Biochemist: The target is C807_01119, a UPF0102 family protein from Bacillota, or possibly one domain of it. Its sequence is MNKRALGKKYEEKACQYLESQGMKIVEKNFRCRQGEIDLIGFHGEYLAFVEVKYRAENAGHAAEAVTETKQRKICRTADYYRYRHGIGENRAIRYDVVAIQGEEEKPHIVWYQNAFAHIFR

The starting design is an 88-residue minibinder: DEDLSGFSPADRRIAEDALDALRNQFNFLMAMFGPVEEAERQLRRNAEALKAEYRGKFSSPAAGERFVALIDQLKRRLLDEIRRRAAQ

Where is the site?

Structural biologist: The binder's first two helices lie against a surface of target helices, strands and loops, including His61 to Arg72, Val97 and Tyr112 to Ala117. All structures and binding effects here are computed, with nothing measured in an assay.

Biochemist: I'm worried that p.Ala21Pro with p.Arg41Ala might wreck binding. Should I be?

Structural biologist: Yes, binding is predicted to worsen. Binder Ala21 grazes target Asn114, and binder Arg41 forms a salt bridge with target Glu68. The mutant has no reliable placement. Proline could distort the first helix, and alanine cannot supply the charge, so either may be responsible.

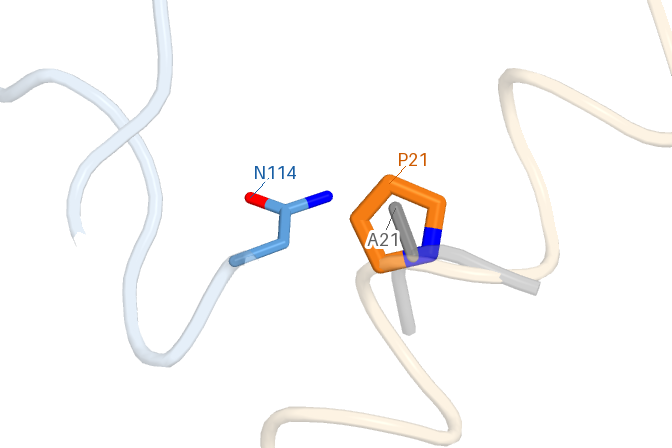
Superposed on the earlier design, p.Ala21Pro appears near Asn114, with the old side chain gray, the new one orange and the target blue. Throughout, dashed lines are the polar contacts of just the one model drawn; only those that persist from model to model count as bonds in the text.

Biochemist: Is complex formation favoured or disfavoured by p.Phe28Trp with p.Gln42Asn?

Structural biologist: Disfavoured, in the prediction, and the pose becomes uncertain. Binder Phe28 sits against a hydrophobic patch of target Val66, Val97, Tyr112 and Ala115, which tryptophan may fit poorly. Binder Gln42 hydrogen-bonds to target Gln71, a reach the shorter asparagine may lack.

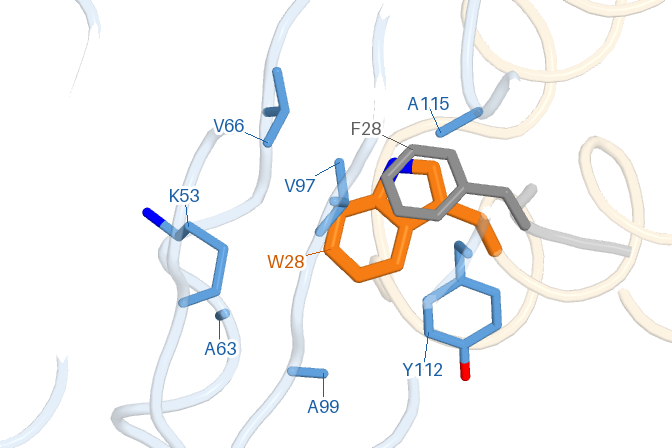
The mutation p.Phe28Trp is shown with target Val66, Val97, Tyr112 and Ala115.

Biochemist: Say whether p.Asn27Lys with p.Ala31Asp raises binding.

Structural biologist: It does, by a large predicted margin. In the binder's first helix, Ala31 only rests against target Tyr112, whereas Asp31 keeps that contact and adds a hydrogen bond, plausibly because a carboxylate suits the tyrosine hydroxyl. Lys27 just brushes the same tyrosine, as Asn27 does. The contacts point to the aspartate, though neither mutation is isolated. Both carry forward in the incumbent, the best design so far.

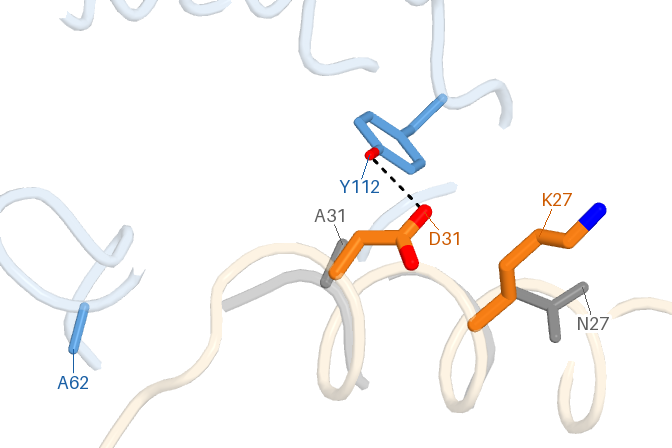
Here p.Ala31Asp and p.Asn27Lys appear with target Ala62 and Tyr112.

Biochemist: Can I order p.Gln25Ser with p.Asp31Ala without worrying about losing binding?

Structural biologist: No, predicted binding drops sharply. Binder Ala31 still touches target Tyr112, but the hydrogen bond is gone. Binder Gln25 lies against target Ala115 and Phe116, while the smaller serine only skims Asn114 and Ala115. New contacts, from binder Ala21 to target Asn114 and binder Asn46 to the backbone of target Ala117, apparently cannot compensate.

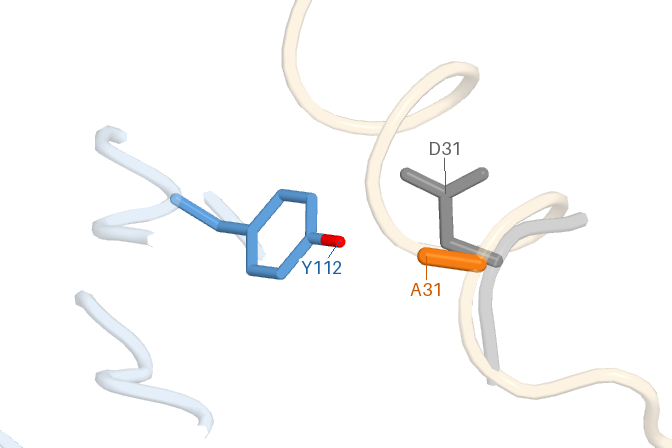
The mutation p.Asp31Ala is drawn beside target Tyr112.

Biochemist: Should I fear for binding with p.Met32Tyr and p.Arg41Pro?

Structural biologist: Yes, it is predicted to be much weaker, with no dependable pose. Binder Met32 has only glancing contact with target Arg55, Ala62, Glu64 and Ala65. Proline at 41 removes the salt bridge and could kink the second helix, so this says little about the tyrosine itself.

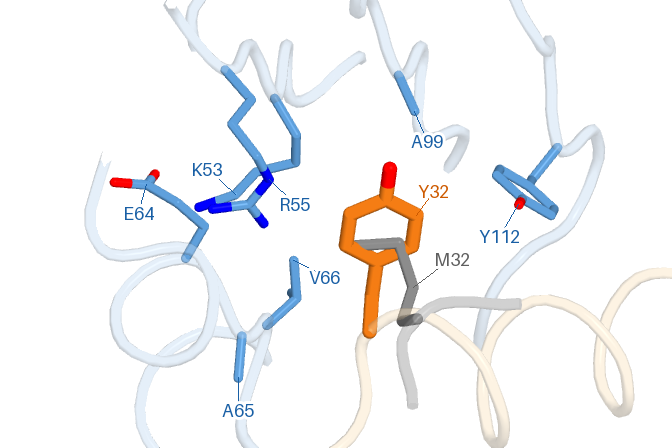
The view shows p.Met32Tyr among target Arg55, Glu64, Ala65, Ala99 and Tyr112.

Biochemist: Do p.Phe28Val and p.Arg41Tyr favour or disfavour the complex?

Structural biologist: They strongly disfavour it in the model, which cannot settle on a placement. Valine is probably too small to cover the patch under binder Phe28, and an uncharged tyrosine cannot replace the salt bridge to target Glu68.

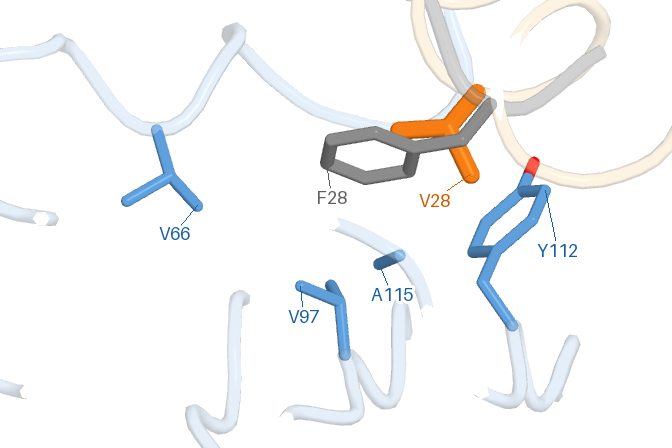
Target Val66, Val97, Tyr112 and Ala115 surround p.Phe28Val.

Biochemist: Tell me whether p.Gln25Phe with p.Gln42Met raises binding.

Structural biologist: It doesn't; it lowers predicted binding greatly and leaves the pose in doubt. A rigid ring may not fit where binder Gln25 meets target Ala115 and Phe116. Methionine approximates the length of binder Gln42 but lacks the amide that bonds to target Gln71.

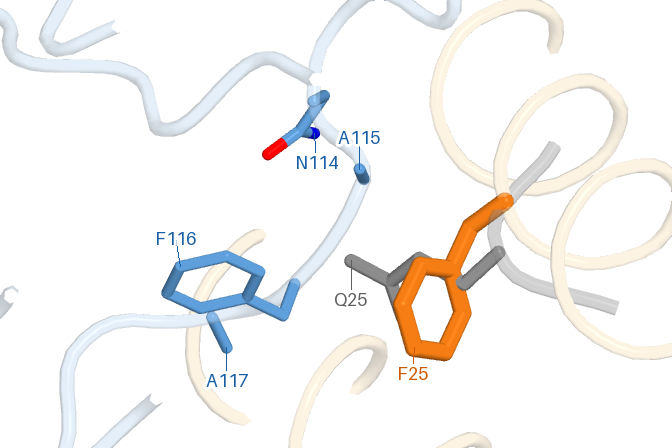
The mutation p.Gln25Phe appears with target Asn114, Ala115, Phe116 and Ala117.

Biochemist: Could I order p.Phe28Ile with p.Glu38Lys and expect to keep binding?

Structural biologist: No, expect a steep loss, and no trustworthy pose emerges. Binder Glu38 sits close to the like-charged target Glu68, so lysine looks sensible electrostatically. Any benefit may be outweighed by exchanging the flat ring of binder Phe28 for a smaller, branched side chain.

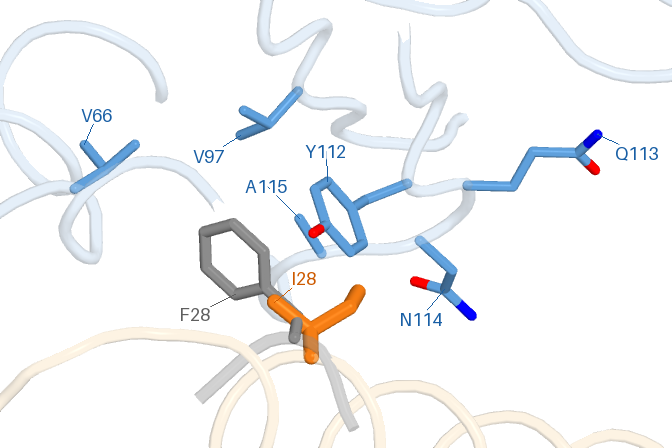
Here p.Phe28Ile is drawn with target Val66, Val97, Tyr112 and Ala115.

Biochemist: Might p.Phe33Tyr with p.Arg45Ile wreck binding?

Structural biologist: Yes, the prediction is far worse, without a convincing placement. In the incumbent, binder Phe33 leans on target Ala62. Binder Arg45 lies against target Glu68 and Ile119, salt-bridges that glutamate and hydrogen-bonds to target Gln71. Isoleucine can make neither polar interaction, which seems a bigger disturbance than a hydroxyl at 33, though the two are not separated.

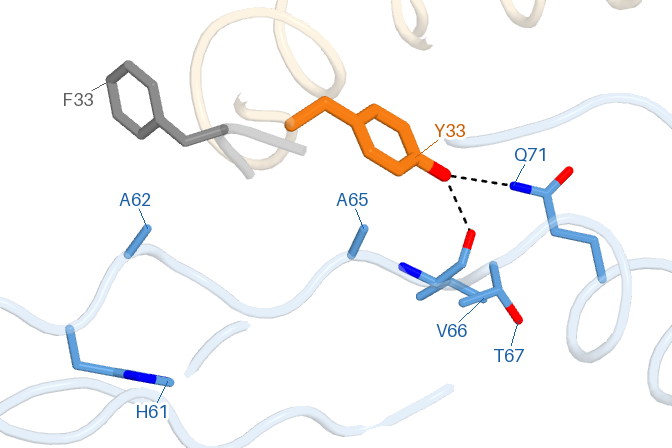
The close-up shows p.Phe33Tyr with target His61, Ala62, Ala65 and Val66.

Biochemist: Is association favoured or disfavoured by p.Asp31Gly with p.Arg41Ile?

Structural biologist: Heavily disfavoured, by prediction, and the binder's position is unresolved. Glycine gives up the side chain that bonds to target Tyr112 and may loosen the helix. Isoleucine gives up the charge facing target Glu68, so each helix loses a polar link.

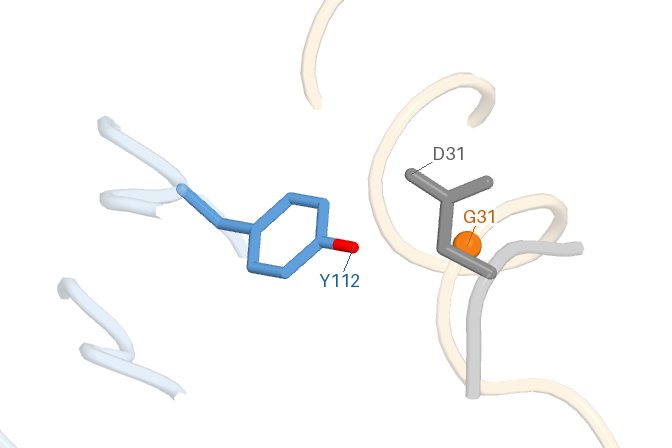
The mutation p.Asp31Gly is shown next to target Tyr112.

Biochemist: Say whether p.Asn24Leu with p.Met32Trp strengthens binding.

Structural biologist: It doesn't; computed binding falls a long way. Binder Trp32 reaches further than methionine, contacting target Lys53, Arg55, Ala99 and Tyr112, with a backbone hydrogen bond to Val66. But binder Leu24 trades asparagine's hydrogen bond to the target Gln113 backbone for packing against Tyr112 and Gln113. Binder Asp31 gains a backbone bond to target His61 yet stops packing on Tyr112, and binder Gln42 loses its bond to target Gln71. The bulky indole may be displacing its neighbours.

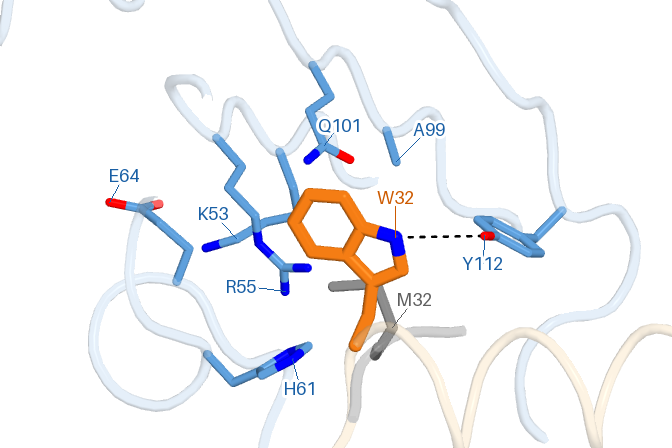
Target Lys53, Arg55, Ala99 and Tyr112 are drawn around p.Met32Trp.

Biochemist: Can I order p.Phe28Leu with p.Asn46Leu without risking binding?

Structural biologist: No, binding likely drops a great deal, and the modelled pose is unreliable. Binder Asn46 only grazes target Ala117, so there is little contact to lose there. I suspect position 28 more, since leucine is hydrophobic but lacks the ring's broad face.

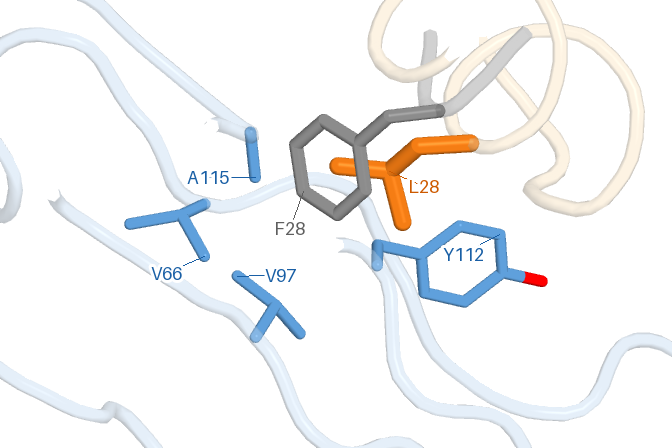
The view places p.Phe28Leu among target Val66, Val97, Tyr112 and Ala115.

Biochemist: Should I be worried about p.Glu38Lys with p.Arg41Lys?

Structural biologist: Yes, predicted binding is far poorer, with no clear placement. Both binder positions now offer target Glu68 a positive charge, so charge alone doesn't explain it. The reach and forked hydrogen bonding of binder Arg41 may matter, or lysine may be unwelcome at 38.

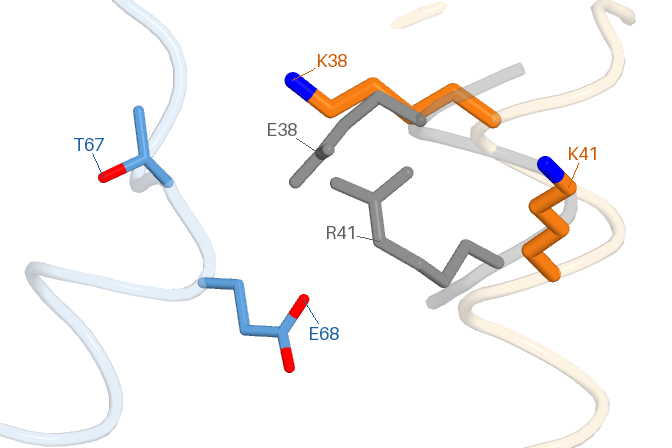
Both p.Glu38Lys and p.Arg41Lys appear with target Thr67 and Glu68.

Biochemist: Is the complex favoured or disfavoured by p.Phe28Val with p.Phe33Gln?

Structural biologist: Strongly disfavoured, although the model does give a pose. Binder Val28 keeps target Tyr112 and Ala115 but misses Val66 and Val97, consistent with its being too short. Binder Gln33 exchanges the contact with target Ala62 for His61, with backbone bonds to Ala63 and Ala65, and binder Met32 settles against target Glu64 and Tyr112. These gains seem insufficient to replace the rings.

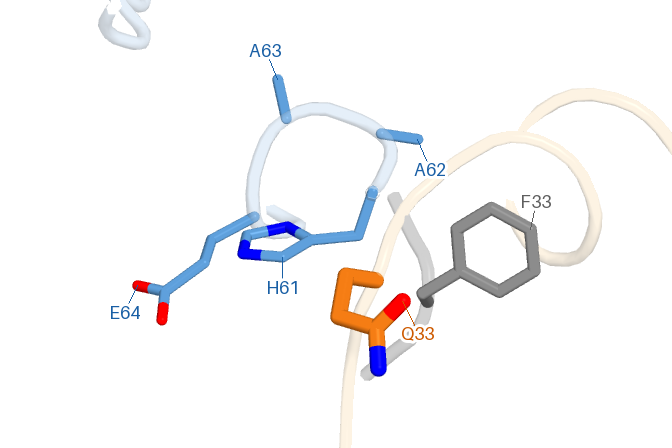
The mutation p.Phe33Gln is drawn with target His61, Ala62, Ala63 and Glu64.

Biochemist: Tell me whether p.Asp17Arg with p.Asn46Tyr raises binding.

Structural biologist: It does, and the predicted gain is large. Binder Asp17 has no steady target contact, whereas arginine, longer and positive, salt-bridges target Glu45 and lies against target Tyr46. On the second helix, the binder's own new Tyr46 spreads over target Asn114, Phe116 and Ala117, a loop that asparagine hardly reaches. Binder Ala21 and Asn24 also close onto target Asn114, the latter with a hydrogen bond. Either mutation could contribute, and both join the incumbent.

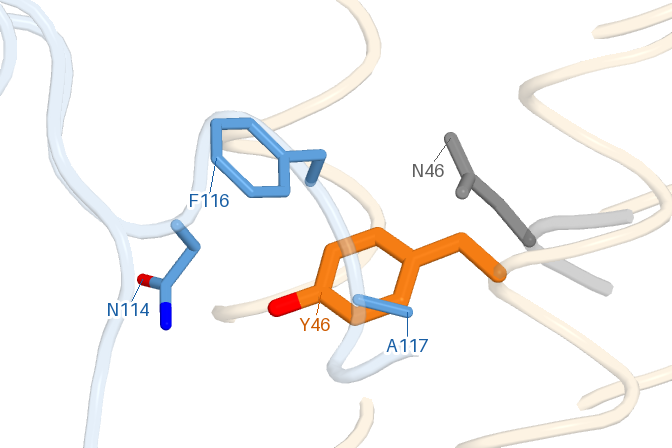
Here p.Asn46Tyr appears with target Asn114, Phe116 and Ala117.

Biochemist: Can I order p.Met32Phe with p.Glu38Ser without losing binding?

Structural biologist: Yes, binding is predicted to improve. Binder Met32 now only skims target Ala62, Ala63 and Glu64, while phenylalanine nestles against Arg55, Glu64, Ala65, Ala99 and Tyr112, perhaps filling the space without tryptophan's excess bulk. Binder Glu38 has no steady contact in the incumbent, but the small, neutral serine hydrogen-bonds to target Glu68. Binder Gln42 also packs against that glutamate, although binder Arg45 comes near the like-charged target Arg72. Both mutations are kept, their separate shares unknown.

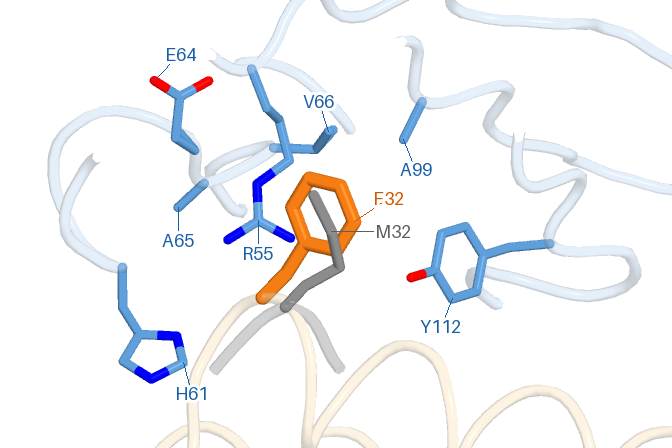
The close-up shows p.Met32Phe with target Arg55, Glu64, Ala65, Ala99 and Tyr112.

Biochemist: Which design is best overall?

Structural biologist: That one, with a confidently modelled interface and predicted binding far above the start. It carries p.Asp17Arg, p.Asn27Lys, p.Ala31Asp, p.Met32Phe, p.Glu38Ser and p.Asn46Tyr: DEDLSGFSPADRRIAERALDALRNQFKFLMDFFGPVESAERQLRRYAEALKAEYRGKFSSPAAGERFVALIDQLKRRLLDEIRRRAAQ

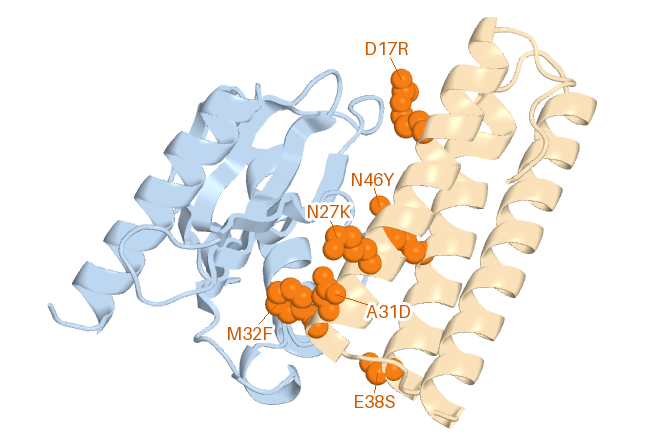
The whole final complex has the target pale blue, the binder pale orange and side chains differing from the start as orange spheres.

Biochemist: So what does this target want from a binder?

Structural biologist: The predictions favour an aromatic centre with polar partners around it. On the binder's first helix, that means Phe28 over target Val66 and Val97, Phe32 between target Arg55 and Tyr112, and Asp31 hydrogen-bonding to that tyrosine. Further along, they favour a long positive side chain at 17 for target Glu45, and the Asn24 amide for target Asn114.

On the second helix, they favour Arg41 and Arg45 pairing with target Glu68, a small hydrogen-bond donor at 38, Gln42 reaching target Gln71, and tyrosine at 46 covering the target's Asn114 to Ala117 loop.

They argue against replacing binder Phe28, even with another hydrophobic residue, or Arg41, even with lysine. Stripping the carboxylate from 31, tryptophan at 32 and prolines within these helices also look unwise. Every mutant carries a pair of changes, so each single-position preference remains an inference.